User: The target is Endonuclease III from Methanobacteriaceae, possibly just one domain of it, and the binder is a nanobody.

Target sequence: MPKNRLKGTYCLIIQLKSQQNIKIGRLGEIDFKRGYYVYVGSALNSLKSRLERHLKDDKKLFWHVDYLLNNPDANVEDVVFAVSDEKWECSLAAHISKEGSEIHAFGCSDCKCPSHLFYFQDLEGSKRICLESFEKLGLKPLDLSDLERL

Starting nanobody: QVQLVESGGGLVQAGDSLRLSCAASGRTKGILVTAWFRQAPGKEREFVAAIGRIRGTTYYADSVRGRFTISKDNAKNTVNLRMNSLKSEDTAIYYCAAATVFLNLENLPEEDLDYWGQGTQVTVSS

Co-folded model of the target and the binder:
């Protein structure tokens, strides 16, 4: 299987260093607490390219998560993903929502999920639930060290 | 645009240690890989060590494994190379390089690195 064309579902673990009011496209202005946010997304063409795009400084704003990541106080702290030809976003989000505080309607204009963005107070809890959620769905969770070896 | 500035080079004796630093400035959020290369007189530039940005995964050329340590300091936005047990064959210009795409650290051709510093000279005398 070509490694640069891998498809999959991922969690971005995003640190927001201070409380911020951020305009998120058509959702309008949202007050974000300082802390950690798990964003659930999928890449149906290339995981590497999608993740590289999320990490860029100078990208055009298209997805809701682009507006959040464009904020100077926002940094991607980690990524957890699974390789799959299937779309697992909503299933993953449903499991993560059991522990995270939902940011309503974020990242879900094309689906019936309540949200794809969830707040956590600490990094350890946010990463643990991401790993557990992939495993619960029968998927093998991978991280950036696995991607850097591909 | 990213700028990389190396520091810490100099003249040392065989067996000594030296620490190089690579300071990144500009649009550094997109850096995913930082690496050290070196070029000895009359030779082609060769890979030394690499580190991934987020998880800190490291990889070393066989010639320096066990003697050199690459590390990052996120607070200072620097990547350091601690070189122990230096030998005369370690004499070279050392270059810091970085990429904004995910790369295989175990096979890192110099053509895949987007940004390069000016280099810092390390000279090991016997």
């Amino acid at each position: 299987m070509p490694k640069n064309r891998l498809k999959g579902t991922y969690c971005l673990i995003i640190q927001l260093k201070s409380q911020q009011n951020i305009k998120i496209g058509r959702l309008g202005e949202i007050d974000f607490k300082r802390g950690y946010y798990v964003y659930v997304g999928s890449a149906l063409n290339s995981l590497k390219s999608r993740l590289e795009r999320h990490l860029k400084d100078d990208k055009k704003l298209f997805w809701h998560v682009d507006y959040l990541l464009n904020n100077p106080d926002a940094n991607v702290e980690d990524v957890v993903f699974a390789v799959s030809d299937e779309k697992w976003e909503c299933s993953l989000a449903a499991h993560i929502s059991k522990e995270g505080s939902e940011i309503h309607a974020f990242g879900c204009s094309d689906c019936k999920c309540p949200s794809h963005l969830f707040y956590f107070q600490d990094l350890e809890g946010s990463k643990r639930i991401c790993l557990e959620s992939f495993e619960k769905l029968g998927l093998k969770p991978l991280d950036l060290s696995d991607l850097e070896r591909l | 645009q990213v700028q990389l500035v190396e520091s810490g080079g100099g003249l040392v004796q065989a067996g000594d240690s030296l620490r190089l630093s690579c300071a990144a400035s500009g649009r550094t959020k997109g850096i995913l890989v930082t690496a050290w290369f070196r070029q000895a007189p009359g030779k082609e530039r060769e890979f030394v060590a690499a580190i991934g940005r987020i998880r800190g995964t490291t990889y070393y050329a066989d010639s320096v494994r066990g003697r050199f340590t690459i590390s990052k300091d996120n607070a200072k936005n620097t990547v350091n190379l601690r070189m122990n047990s230096l030998k005369s064959e370690d004499t070279a210009i050392y270059y810091c390089a970085a990429a904004t795409v995910f790369l295989n650290l175990e096979n890192l051709p110099e053509e895949d690195l987007d940004y390069w510093g000016q280099g810092t000279q390390v000279t090991v005398s016997s």

What is the site like?

Advisor: It spans helices, a strand and a loop, mixing hydrophobic Leu55 and Leu144 with charged residues such as Lys48, Glu52, Asp57, Asp58, Asp78 and Glu148. Numbering is sequential along each chain, not an antibody scheme. All structures and binding effects here are computed, not measured, and may be mistaken.

User: What does R27Y/K29H/G52R/T57E do to the nanobody?

Advisor: Predicted binding is reduced. In CDR1, Arg27 originally forms a salt bridge with target Asp58, and Lys29 lies against target Asp57. Losing positive charge beside these acids may hurt, but the mutant has no reliable pose to show it.

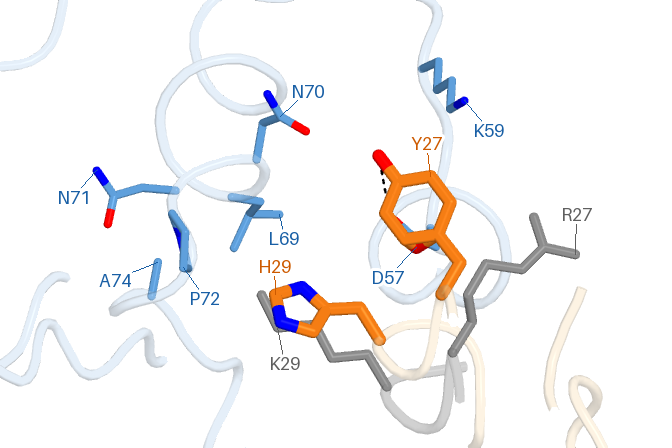
R27Y and K29H near target Asp57 and Lys59, with old side chains gray, new ones orange and target residues blue. The close-ups each come from a single predicted structure, whose polar contacts are dashed; only those that persist from model to model count as bonds in the text.

User: And K29G/F102I?

Advisor: This mutant is inferior by the score. It removes the Lys29 side chain and shrinks CDR3's Phe102, which nestles among target leucines 51, 55, 144 and 147. Its placement is uncertain, and neither substitution can be singled out.

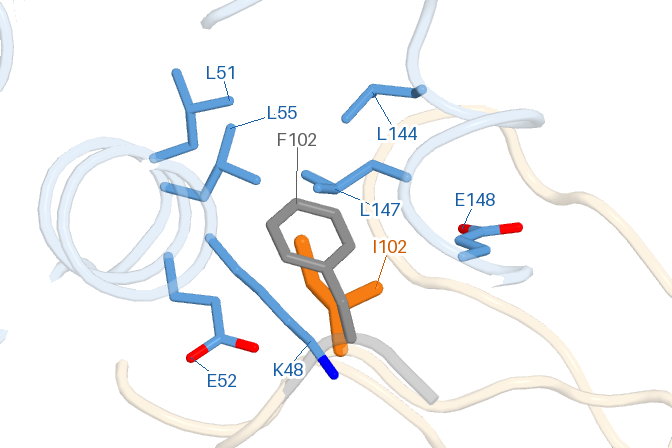
F102I among target Lys48, Glu52, Leu55 and Leu147.

User: What about E106R?

Advisor: Predicted binding improves, making this the parent sequence. Surprisingly, CDR3 gives up a salt bridge to target Arg149, which Arg106 only grazes. Elsewhere, binder Leu32 gains contact with target Glu52, and binder Arg55 with target Asp143, which may compensate.

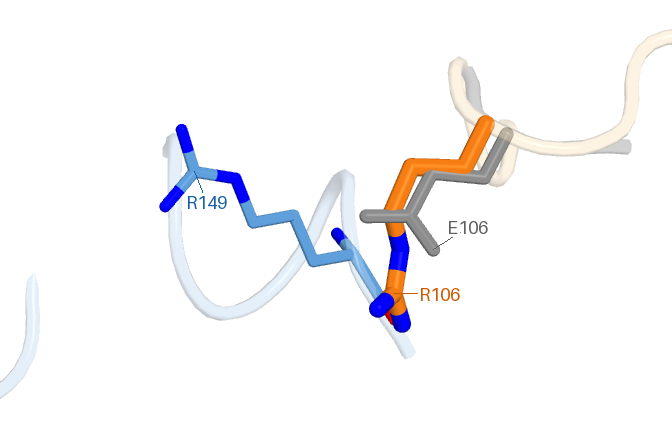
E106R beside target Arg149.

User: T100E/F102I?

Advisor: It is far superior by the score and becomes the parent sequence. Ile102 touches fewer target leucines than phenylalanine but keeps the backbone hydrogen bonds to target Lys48 and Glu52. Glu100 makes no lasting contact, so the gain is not readily explained. F102I also appears in an inferior mutant, so its company seems to matter.

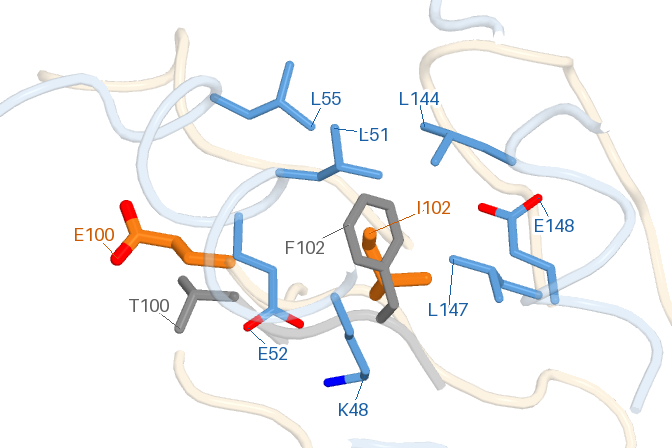
T100E and F102I with target Lys48, Glu52 and Leu147.

User: How does K29M/G30E/L32S/L105Y fare?

Advisor: Predicted binding is greatly reduced, with no dependable pose. In the parent, Lys29 hydrogen-bonds to the target backbone, Leu32 rests on target Leu55, and Leu105 on target Glu148. Methionine cannot make those side-chain bonds, and serine offers little hydrophobic surface, though the cause is not isolated.

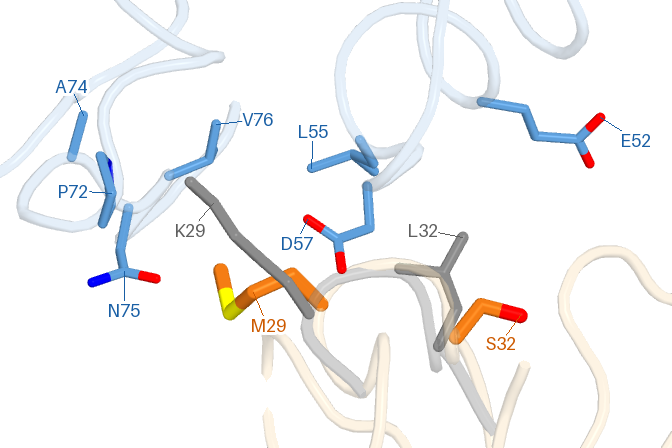
K29M and L32S laid onto the earlier pose, near target Leu55 and Asp57.

User: R27S alone?

Advisor: The mutant is far inferior by the score and cannot be placed reliably. Arg27 lies along target Asp57 and Asp58, pairing with the latter. Serine lacks both reach and charge, which suggests this salt bridge anchors CDR1.

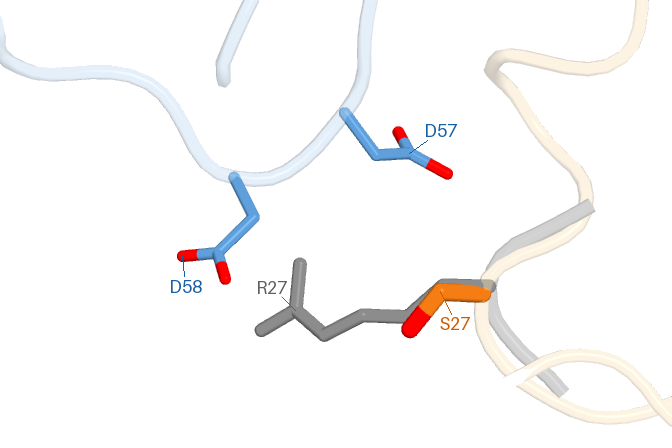
R27S beside target Asp57 and Asp58.

User: R27K/K29M/G30T/R55I?

Advisor: Predicted binding drops sharply, and the pose is unresolved. Lysine keeps the charge at 27, but isoleucine cannot replace the salt bridges from CDR2's Arg55 to target Asp78 and Asp143. That is one plausible cause among several.

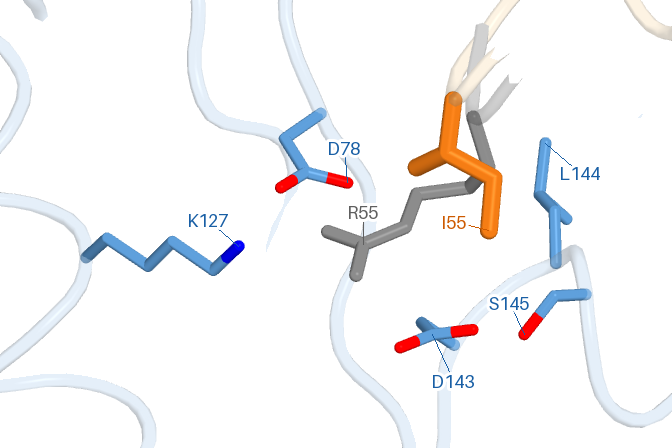
R55I laid onto the earlier pose, near target Asp78, Lys127 and Asp143.

User: What about G52V/I54L/V101I/I102L?

Advisor: By the score it is far inferior, with no trustworthy pose. The parent's Ile54 meets target Leu144, while its Val101 and Ile102 meet target Glu52. All the new residues are hydrophobic, so shape or added bulk may be the problem.

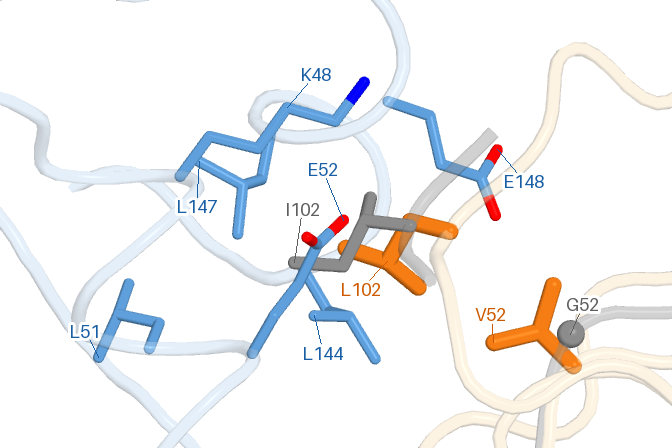
G52V and I102L near target Glu52, Leu144 and Glu148.

User: L32Y/N104D?

Advisor: Predicted binding is much reduced. The parent's Leu32 touches target Leu55, and its Asn104 touches target Leu150. Tyrosine might crowd its spot, and aspartate adds charge near target Glu148, but an uncertain pose leaves the cause open.

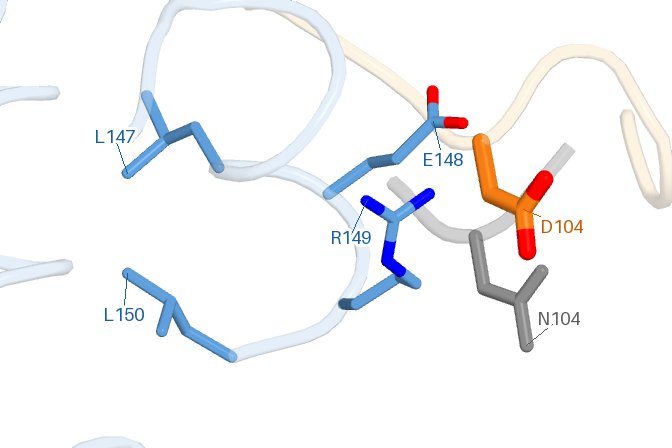
N104D near target Glu148, Arg149 and Leu150.

User: And L105G?

Advisor: It is far inferior by the score and has no settled pose. Leu105 leans on target Glu148, and their backbones share a hydrogen bond. Glycine removes the side-chain contact and may loosen CDR3.

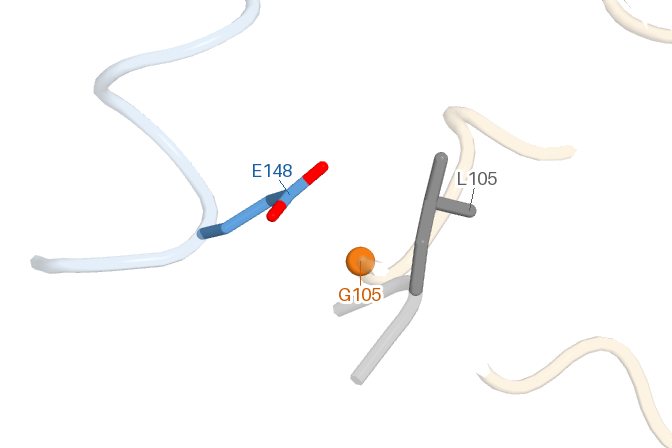
L105G beside target Glu148.

User: T28S/L105I?

Advisor: Predicted binding falls steeply, again without a reliable pose. Binder Thr28 only brushes target Asp57, making position 105 the likelier cause, though unproven. Isoleucine branches close to the backbone and may disturb the bond to target Glu148.

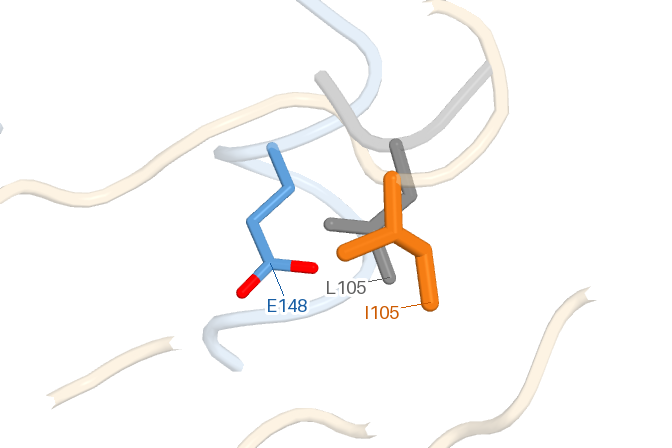
L105I beside target Glu148.

User: R53K/V101S?

Advisor: This mutant is superior by the score and is the new parent sequence. Binder residue 53 loses its faint contact with target Leu55, and Ser101 only skims target Glu52, where valine sat snugly. These lighter contacts do not explain the gain.

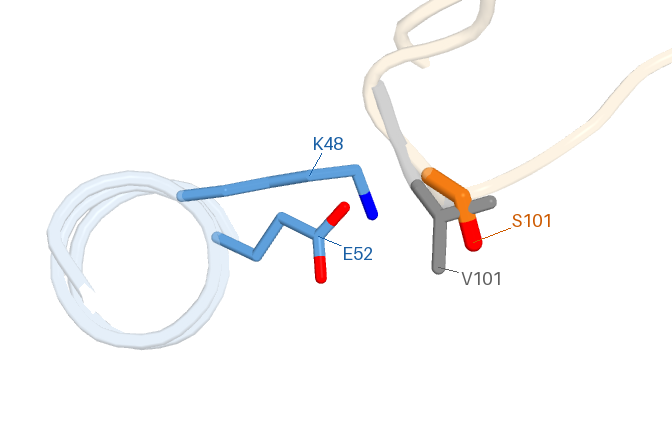
V101S near target Lys48 and Glu52.

User: What happens with K29G/G30L/G52L/N104D?

Advisor: Predicted binding is improved, and the mutant is carried forward in a shifted pose. Gly29 trades lysine's contacts for backbone hydrogen bonds with target Asp57 and Asp58. Replacing glycines that hardly reach the target, Leu30 meets target Asp58 and Leu52 meets target Leu144. Asp104 bonds backbone to backbone with target Glu148 despite their like charges. Binder Lys53 gains a bond to the backbone of target Leu55, while binder Arg55 loses target Asp143. K29G and N104D each appear in inferior mutants too, so their value probably depends on context.

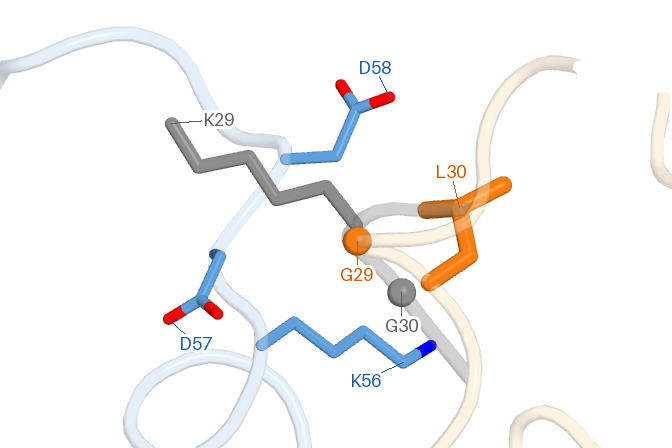
K29G and G30L near target Lys56, Asp57 and Asp58, with the old binder laid onto the new pose.

User: R55S/I102M?

Advisor: Predicted binding is greatly reduced. Ser55 loses arginine's salt bridge to target Asp78 and its contact with target Glu77. Met102 keeps isoleucine's hydrophobic contacts but drops the backbone bond to target Lys48. Either loss could matter, and other CDR1 and CDR2 contacts disappear too.

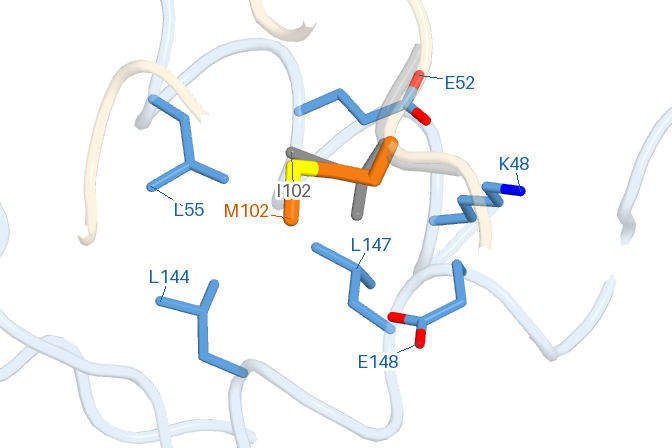
I102M among target Lys48, Glu52, Leu55 and Leu147.

User: I54F/R55N/S101K/D104G?

Advisor: It is far inferior by the score. Phe54 keeps isoleucine's hydrophobic partners but loses target Glu77 and Asp78. Asn55 forms no salt bridge, Gly104 loses the backbone bond to target Glu148, and Lys101 still only skims target Glu52. Weaker contact with the acidic strand is a likely contributor.

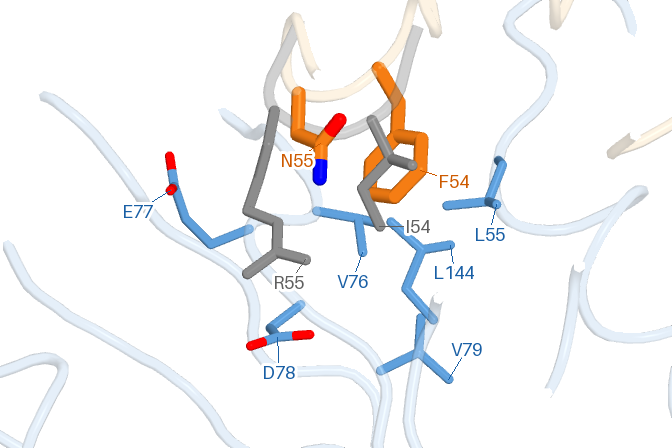
I54F and R55N near target Leu55, Glu77, Asp78 and Leu144.

User: G29R/L30I?

Advisor: A large reduction in predicted binding follows. Arg29 keeps the backbone bond to target Asp57 but not to Asp58, and Ile30 and Arg27 both lose their snug fit against that aspartate. In this pose, close backbone approach seems worth more than extra positive charge.

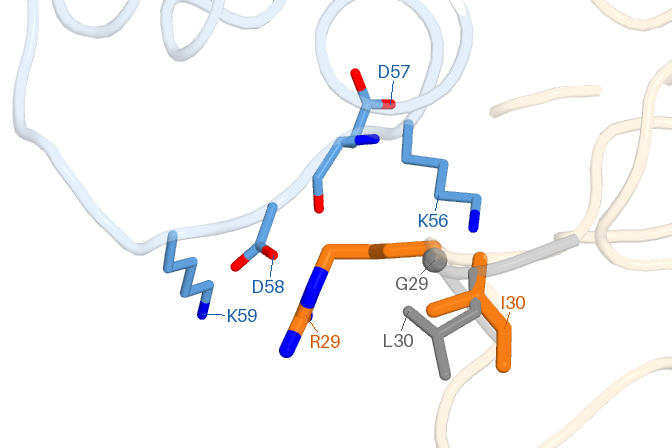
G29R and L30I near target Lys56, Asp57 and Asp58.

User: V33T/G56S/N107A/E110P?

Advisor: The mutant is superior by the score and becomes the parent sequence. None of these positions touches the target consistently, before or after, and binder Leu52 loses contact with target Leu144. An effect on loop shape is possible, but the contacts offer no explanation.

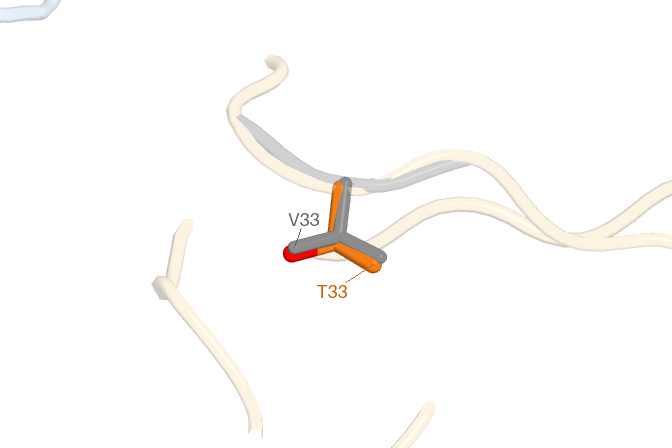
V33T, with no target residue close enough to be drawn.

User: And L32R?

Advisor: Predicted binding is much reduced. Leu32 sits against target Glu52, Leu55 and Lys56. Arg32 instead forms salt bridges with target Glu77 and Asp78, near the like-charged Lys127, in a different pose. The new bridges apparently cannot replace leucine's fit.

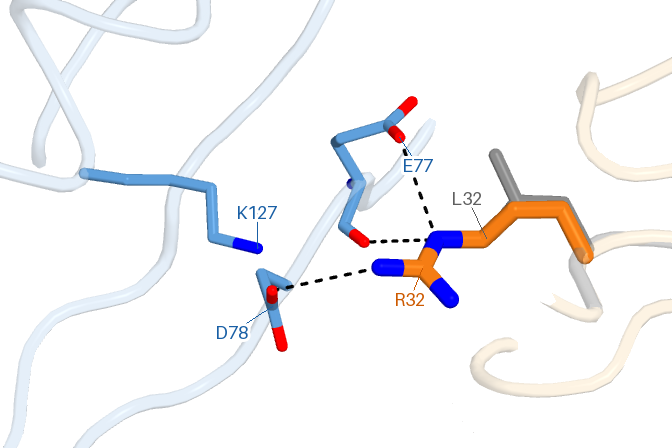
L32R near target Glu77, Asp78 and Lys127, with the old binder laid onto the new pose.

User: Which design is best overall?

Advisor: The parent sequence that last gains V33T/G56S/N107A/E110P. It is far superior to the start by the score, and its interface is predicted with confidence.

Final nanobody: QVQLVESGGGLVQAGDSLRLSCAASGRTGLILTTAWFRQAPGKEREFVAAILKIRSTTYYADSVRGRFTISKDNAKNTVNLRMNSLKSEDTAIYYCAAAESILDLRALPPEDLDYWGQGTQVTVSS

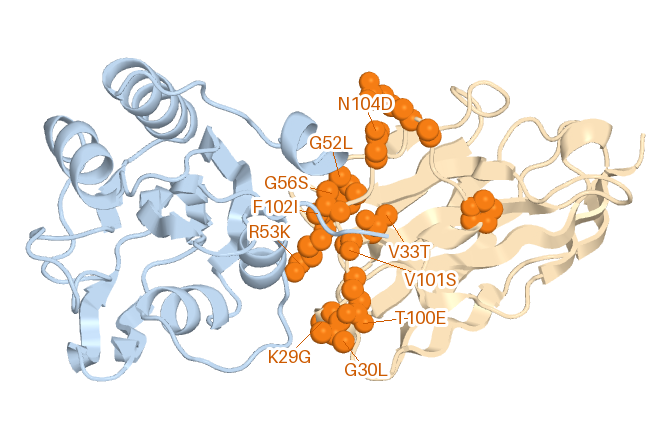
The whole final complex, with target pale blue, binder pale orange and side chains that differ from the start as orange spheres.

User: What does this target want from a binder?

Advisor: The predictions favor a CDR1 that hugs target Asp57 and Asp58, with Arg27 for charge and, in the final pose, Gly29 for backbone bonds and Leu30 for side-chain contact. They favor hydrophobic, medium-sized Leu32, Ile54 and Ile102 around target Leu55, with residue 102 also bonding through its backbone to target Lys48 and Glu52. Binder Arg55 supplies positive charge for target Asp78, while Asp104's backbone holds target Glu148. In the final model, binder Lys53 also pairs with target Asp57, and binder Glu100 with target Lys56.

The predictions argue against serine at binder position 27, arginine at 32 and, at least in the earlier pose, glycine in place of Leu105. Every mutant replacing Arg55 is also inferior, though always alongside other substitutions. Charge matching alone is a poor guide: predicted binding improves when Glu106 gives up its salt bridge and falls when Arg32 makes new ones.